The target is a polymerase nucleotidyl transferase domain-containing protein from Actinomycetes.

Target sequence: MKNYRASRFRPSTALGRIVVKHRDQILALARTYKATNVRVFGSLARGEDDDASDIDLLVDLEPGADLFDLAALDVELERLLGRPVDVVPARLLKPNAAVTAAADAKQL

Starting nanobody, numbered sequentially along the chain: QVQLQESGGGLVQAGGSLRLTCALSERVSNLLVMGWFRQPPGKEREFVASLIKKGGFTHYTDSVKGRFTISRDNAENTLYLQMNSLKTEDTAVYYCAAMLRSRYDRGRFDIYWGQGTQVTVSS

Predicted structure:
């Protein structure tokens, strides 16, 4: 399936640069836990983050994935990045939240 | 160390309902996700439903969606699985599972399992 992709995330903050620096490792961990199409959203995607901001990632869950996979990914990404990461599954968002998240999303 | 105990299993005719309960032996602040798995006769354990604490999301395997409802009573530290419109293929030992973040290392977690409760659906 050829999908339409959000525009590429280009970091403008220290936190954004950390995320891009670890891009390959983030993507590898996501695959381990059956998550794909990893995007940055929220304040980080808009370049409006600060030192207190969480890292917000939007993902698609593969068939067969469950929320134990999602929780494990959260934990491992926090270990990798040294700060809290919120991994949000796009399919499980309510419609209004899904539209808002997709509008902000930038491809990692 | 937390322990999980399932109850509510039994024998029921197809089309019937059962409510499974999973009690945690203590309140836990480091809970990440709870869920139900099942092992049908002669098959490997398979995912049924889960509820993640952060964000309150629920997720179901396709074969139970619309028939099973997972819920949690935060005050009672208890997870439920309401099973309606039961089918013979739902016959299995049902296990409760909980994932807890390690108190010593935020980058680690452990998964705890209950002992299982038998659900048998007869036609």
């Amino acid at each position: 399936m050829k999908n339409y992709r959000a525009s590429r995330f280009r970091p403008s903050t220290a936190l954004g640069r950390i995320v891009v620096k670890h891009r390959d490792q983030i993507l590898a961990l996501a695959r381990t836990y059956k998550a794909t199409n990893v995007r940055v959203f929220g304040s980080l995607a808009r370049g409006e983050d600060d030192d207190a901001s969480d890292i917000d990632l939007l993902v698609d869950l593969e068939p067969g994935a469950d929320l134990f996979d999602l929780a494990a990914l959260d934990v491992e990404l926090e270990r990798l990045l040294g700060r809290p990461v919120d991994v949000v599954p796009a399919r499980l968002l309510k419609p209004n939240a899904a539209v808002t998240a997709a509008a902000d999303a930038k491809q990692l | 160390q937390v322990q999980l105990q399932e109850s509510g299993g039994g024998l029921v005719q197809a089309g019937g309902s059962l409510r499974l309960t999973c009690a945690l032996s203590e309140r836990v602040s480091n809970l990440l996700v709870m869920g139900w798995f099942r092992q049908p006769p002669g098959k490997e354990r398979e995912f049924v439903a889960s509820l993640i604490k952060k964000g309150g999301f629920t997720h179901y395997t396709d074969s139970v969606k619309g028939r099973f409802t997972i819920s949690r009573d935060n005050a009672e530290n208890t997870l439920y699985l309401q099973m309606n419109s039961l089918k013979t293929e739902d016959t299995a030992v049902y296990y409760c599972a909980a994932m807890l973040r390690s108190r010593y290392d935020r980058g680690r977690f452990d998964i705890y399992w209950g002992q299982g409760t038998q659900v048998t659906v007869s036609s």

All structures and effects on binding described here are computed predictions, not measurements.

The first variant is V33H + F109L. In the starting nanobody, which serves as the parent, V33 in CDR1 rests against the target's helical residues L67, F68 and A71, and F109 in CDR3 covers target A72 and V75. The variant ranks far lower and is dropped. The model cannot place it reliably, so its contacts are unknown. A larger, polar histidine may fit poorly against this nonpolar surface, but the two mutations cannot be judged separately.

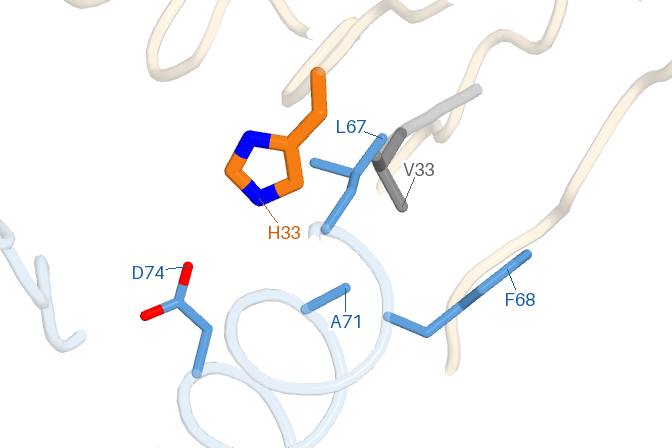
V33H, with the old side chain in gray, the new one in orange and target L67, F68, A71 and D74 in blue. These views use one predicted model apiece and draw its polar contacts as dashes; the text follows the consensus of the predictions, so the two can differ.

I52L changes a CDR2 isoleucine that touches target L67, L70 and A71. By the model, this variant is more likely to bind, and it becomes the parent. Leucine keeps only the L67 contact, while binder R101 gains a salt bridge to target D74. Moving the side chain's branch point may let the nanobody settle differently, though the local contacts alone do not explain the gain.

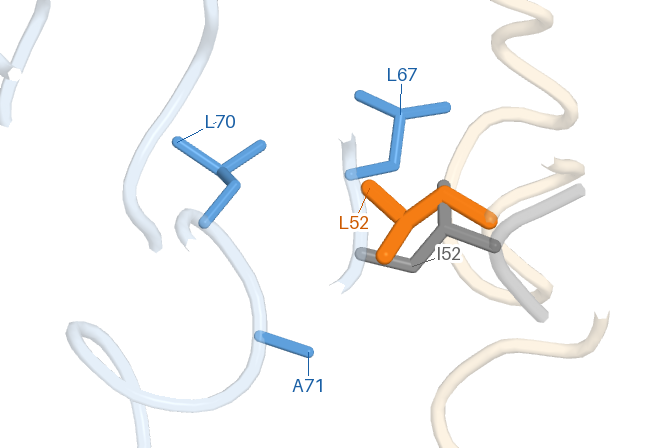
I52L beside target L67, L70 and A71.

V33A + S102N shortens the valine facing target L67, F68 and A71 and replaces a CDR3 serine that has no stable target contact. The pair ranks higher, and both mutations are carried forward. A33 touches only F68, and N102 stays uninvolved. Binder L52, H59 and I111 gain contacts with target A71, L92 and F68, respectively, while some others, including the bridge to D74, disappear. A smaller residue at 33 plausibly lets its neighbors close in, although a contribution from N102 cannot be excluded.

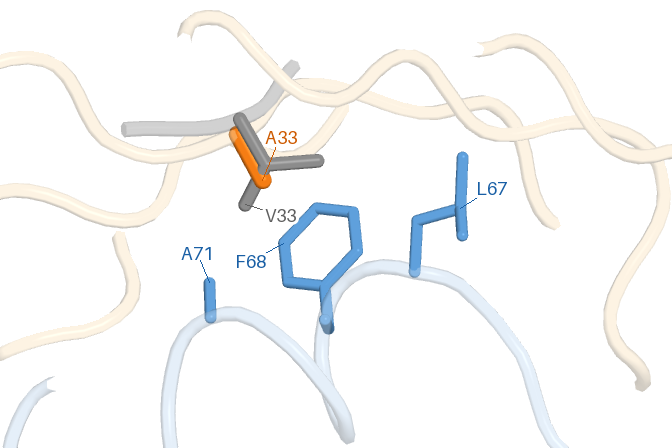
V33A with target L67, F68 and A71.

In S50L + A97I, two small binder residues grow. S50 hydrogen bonds to the backbone of target L67 and lies against L67 and F68, while A97 also meets F68. Binding becomes far less likely by the model, and the parent stays. No reliable complex emerges. Leucine cannot make the serine's hydrogen bond, and either larger side chain could crowd F68.

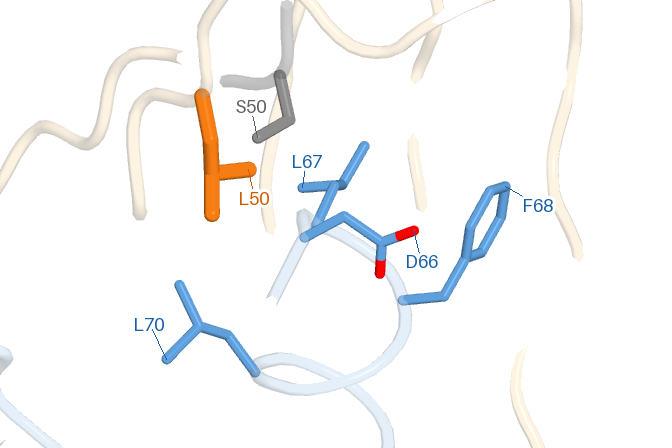
S50L near target D66, L67, F68 and L70.

The next variant is A33V + M99Q + N102D + R103P. In the parent, A33 touches target F68, M99 spans F68, A71 and A72, and binder N102 and R103 make no lasting contact. This combination ranks lower and is set aside. V33 reaches L67 and F68, and Q99 touches F68 and hydrogen bonds to its backbone, while D102 and P103 remain unengaged. Binder L52 and H59 lose their contacts with target A71 and L92. That reversal fits the idea that valine holds its neighbors away, without isolating it as the cause.

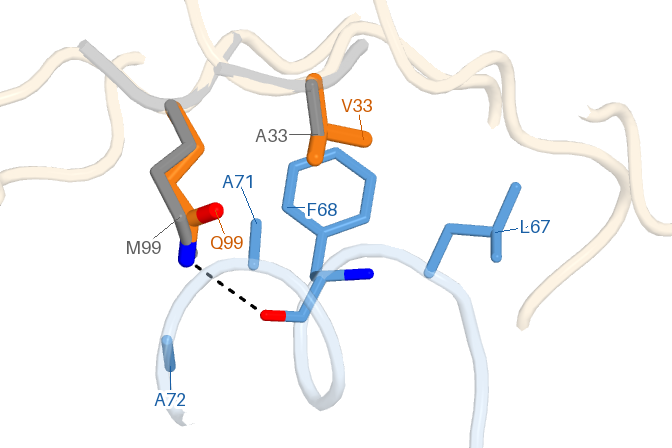
M99Q and A33V against target L67, F68, A71 and A72.

L32F + L51I + T58I + R101D alters three peripheral residues and a charged one. Binder L32 grazes target A71 and V75, L51 grazes L67, and T58 grazes L67 and L92, whereas R101 forms a salt bridge with target E78. The variant ranks far below the parent and is discarded, with no dependable placement to inspect. Repulsion between the new aspartate and E78 is a reasonable suspect, but any of the other mutations may contribute.

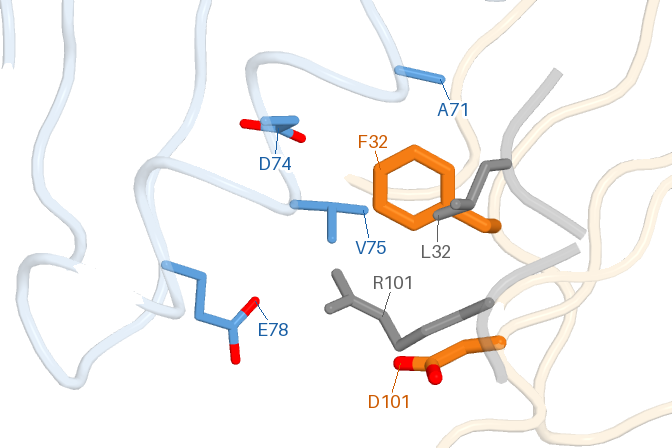
L32F and R101D with target A71, D74, V75 and E78.

L52D puts a carboxylate where the parent's leucine meets target L67 and A71. The model finds binding less likely, so leucine stays. Aspartate still touches L67 but no longer A71. It probably pays a price for shedding water beside nonpolar side chains that offer no compensating charge.

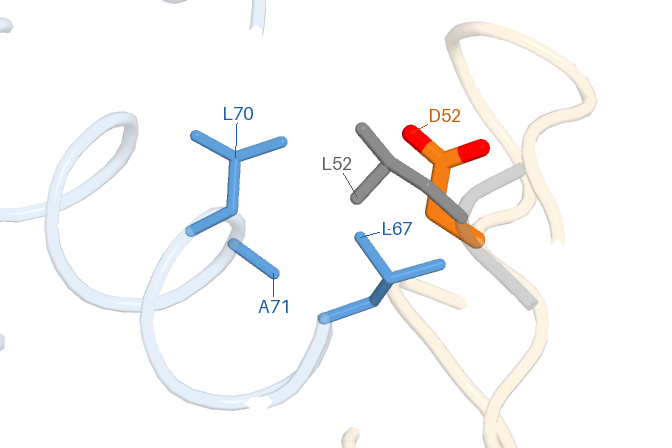
L52D beside target L67, L70 and A71.

F109Y adds a hydroxyl to the ring lying over target A72 and V75. The ranking is essentially unchanged, and the parent is kept. Tyrosine covers the same residues, which suggests that the hydroxyl is tolerated but adds little.

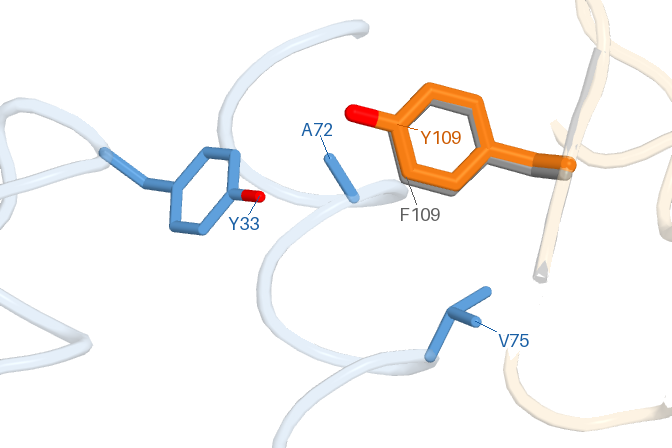
F109Y with the target's Y33, A72 and V75.

L51G + H59G + A98P + D105G changes both CDR2 and CDR3. Binder H59 contacts target L61, L67 and L92 and hydrogen bonds to the backbone of A65, and D105 pairs with target R79. L51 and A98 only brush target L67 and F68, respectively. The variant is far less likely to bind, by the model, and is not kept. G51 and G59 make only glancing contact with L67, and P98 and G105 have no stable partner. Unmutated residues suffer too: framework F37 and F47 lose target F68 and D66, and S50 loses its hydrogen bond. Lost side chains and altered backbone flexibility may together unsettle the binding face.

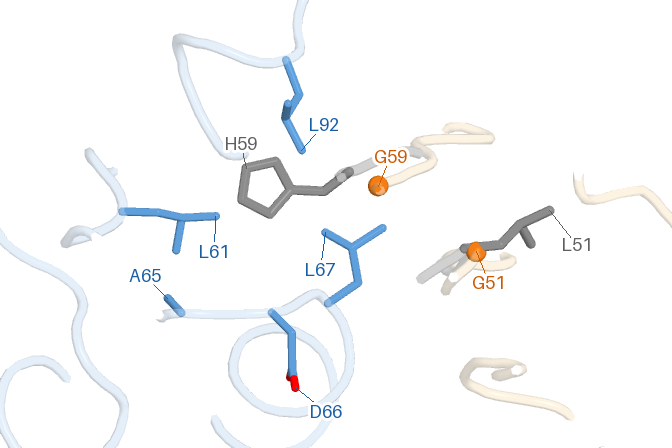
H59G and L51G among target L61, A65, D66, L67 and L92.

R101K exchanges one positive side chain for another at the salt bridge to target E78. It ranks lower, and arginine is retained. Lysine still pairs with E78, but binder R106 loses its own bridge to that residue, the G107 backbone loses a hydrogen bond to target R79, and H59 parts from target L92. Charge alone seems insufficient: arginine's longer reach and flat guanidinium group may help arrange the surrounding loop.

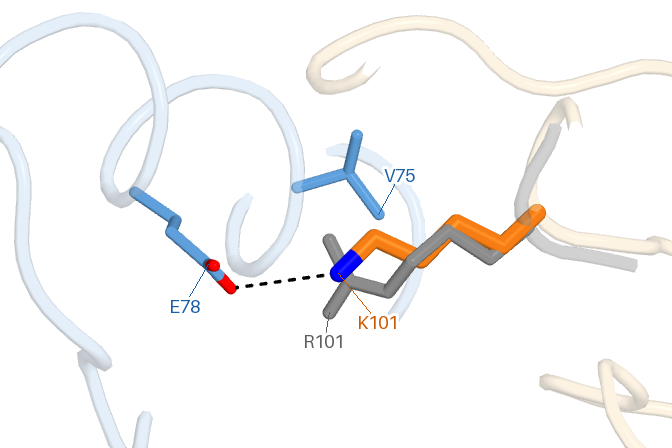
R101K near target V75 and E78.

T58P replaces a CDR2 threonine that only skims target L67 and L92. The variant ranks far lower, leaving the parent in place. Proline skims the same residues, but binder L52, F57 and H59 lose contact with target A71, P89 and L92, respectively, and H59 picks up D66 and R91. Because proline restricts the backbone and lacks an amide hydrogen, it probably distorts the segment that positions these neighbors.

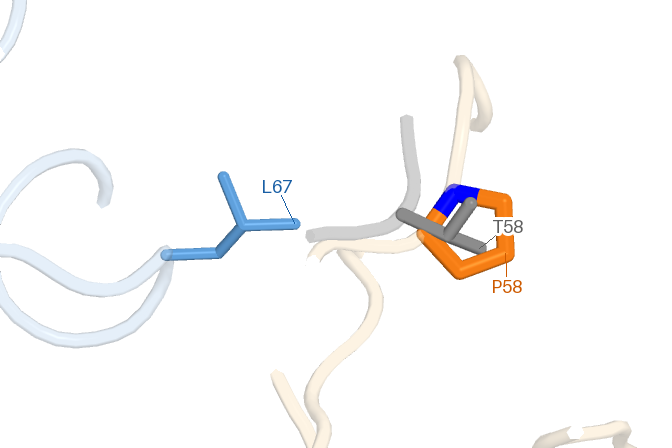
T58P beside target L67.

In T58I + H59L + A98I + G107Y, two of the mutated residues are marginal contacts, T58 with target L67 and L92 and A98 with target F68. H59 lies among target L61, L67 and L92 and bonds to the A65 backbone, while the backbone of G107 bonds to target R79. This variant ranks higher and becomes the parent, with all four mutations.

I58 and I98 remain marginal. L59 sits against target D66, L67 and L92, and Y107 lies along E78 and R79, while binder D105 loses its bridge to R79. Leucine suits the neighboring target leucines, and an aromatic ring can cover the aliphatic stems of charged side chains. Such packing may outweigh the lost polar bonds, though no single mutation can be credited.

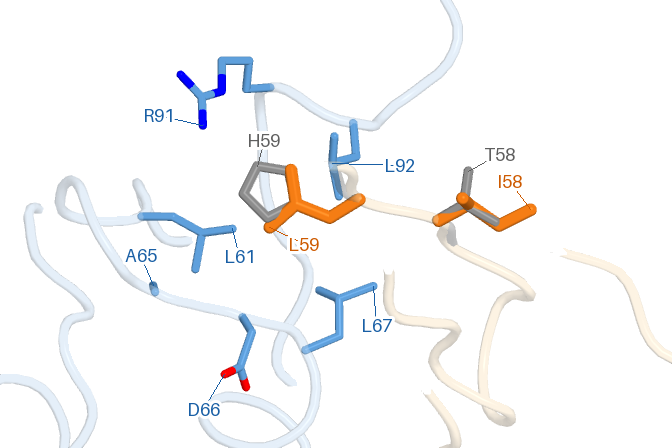
H59L and T58I with target L61, A65, D66, L67, R91 and L92.

F109I + I111V trims two CDR3 residues, the first touching target A72 and V75 and the second touching target F68. Binding is about as likely as before, by the model, and neither mutation is adopted. I109 keeps its predecessor's partners, whereas V111 scarcely reaches F68. Position 109 apparently does not need an aromatic ring, which makes histidine the likelier culprit in V33H + F109L.

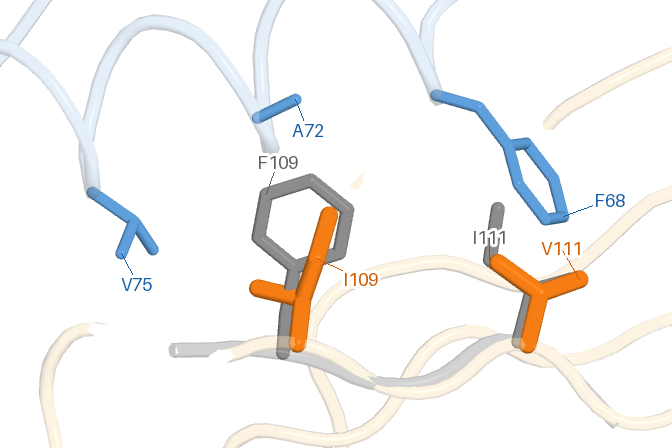
F109I and I111V against target F68, A72 and V75.

Next comes L32M + L52I + L59Y + R106L. In the parent, L32 brushes target A71 and V75, L52 meets L67 and A71, L59 meets D66, L67 and L92, and R106 forms a salt bridge with E78. The variant ranks lower and is dropped. M32 makes fuller contact with A71 and V75, I52 adds target L70, and Y59 reaches target L61, A65, L67 and L92, but L106 merely grazes V75. Broader packing therefore does not guarantee a higher rank. The return to isoleucine, already less favored at 52, may contribute, as may the other mutations.

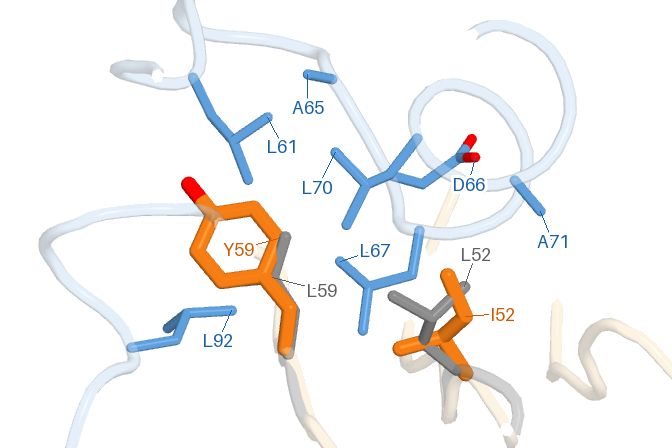
L59Y and L52I among target L61, A65, D66, L67, L70, A71 and L92.

G35F places an aromatic ring at a binder glycine that is just within reach of target F68. The model rates this variant far less likely to bind, so glycine remains. F35 contacts target L67 and F68, but binder A33 and S50 lose F68, and S50 also loses its hydrogen bond to the L67 backbone. The ring probably fills space that F68 needs to settle into the nanobody.

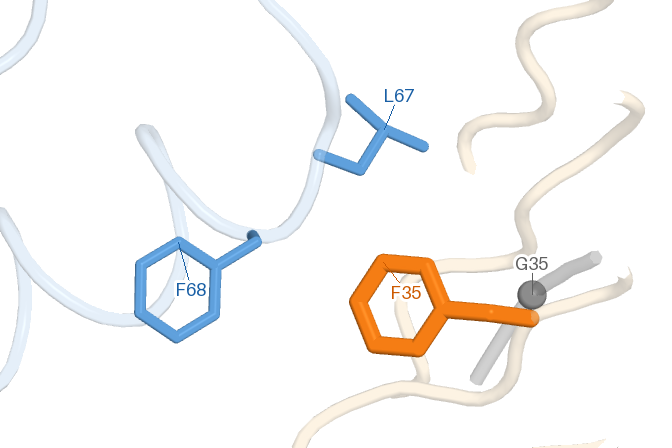
G35F beside target L67 and F68.

M99Q, now made alone, replaces the methionine that spans target F68, A71 and A72. It ranks level with the parent, which is kept. Glutamine gives up the alanine contacts but still touches F68 and hydrogen bonds to its backbone, an apparently even trade. Although the parent has since changed, this hints that the earlier variant containing M99Q ranked lower because of its other mutations.

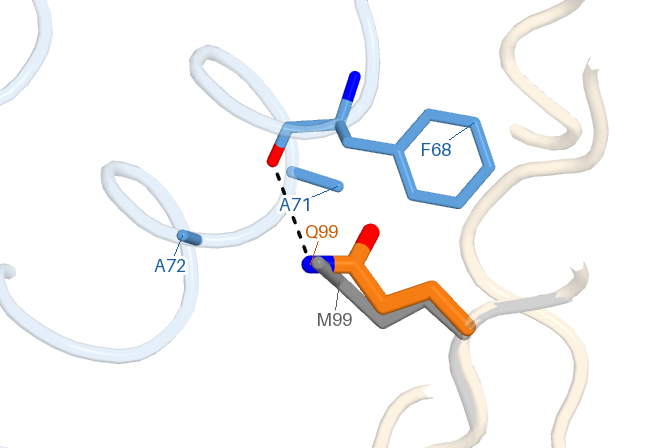
M99Q with target F68, A71 and A72.

R106K + Y107F changes the arginine paired with target E78 and the tyrosine lying along E78 and R79. The ranking hardly moves, and the parent stands. K106 only brushes target V75 and E78, while F107 preserves the ring's contacts. Neither the salt bridge from 106 nor the tyrosine hydroxyl appears essential here, unless their effects cancel.

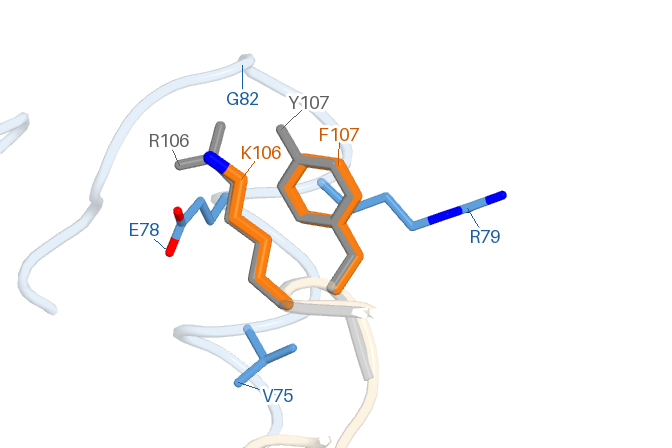
Y107F and R106K near target V75, E78, R79 and G82.

The best design overall carries V33A + I52L + T58I + H59L + A98I + S102N + G107Y. It ranks far higher than the starting nanobody, and its interface is predicted with confidence.

Final sequence: QVQLQESGGGLVQAGGSLRLTCALSERVSNLLAMGWFRQPPGKEREFVASLLKKGGFILYTDSVKGRFTISRDNAENTLYLQMNSLKTEDTAVYYCAIMLRNRYDRYRFDIYWGQGTQVTVSS

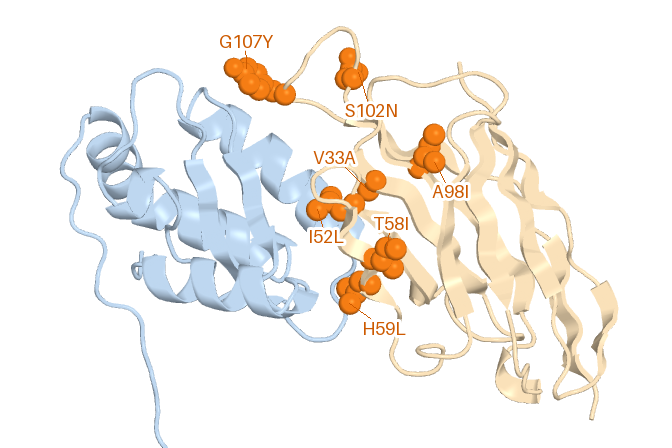
The final complex, with the target in pale blue, the binder in pale orange and side chains that differ from the start as orange spheres.

Against this target, the predictions favor a binder that surrounds the helical residues L67 and F68 while leaving them room. Binder A33, G35, S50 and A97 are small, with S50 supplying a hydrogen bond to the L67 backbone, and F37, M99 and I111 complete the lining around F68. Glutamine serves about as well at 99. Leucine is preferred over isoleucine or aspartate at 52, and the best design also uses leucine at 59, where it joins F57 against target L92. Binder F47 meets target D66 and K54 pairs with target D86, although these two residues and F57 are never varied.

Toward target V75, E78 and R79, the predictions favor arginine at binder position 101 and accept phenylalanine, tyrosine or isoleucine at 109. An aromatic ring at 107 belongs to the highest-ranking combination, and the salt bridge from 106 seems dispensable alongside it. The changes to avoid are added bulk in the pocket for F68, negative charge at 52 and probably at 101, proline at 58, and combinations of glycine and proline that strip or reshape the binding loops.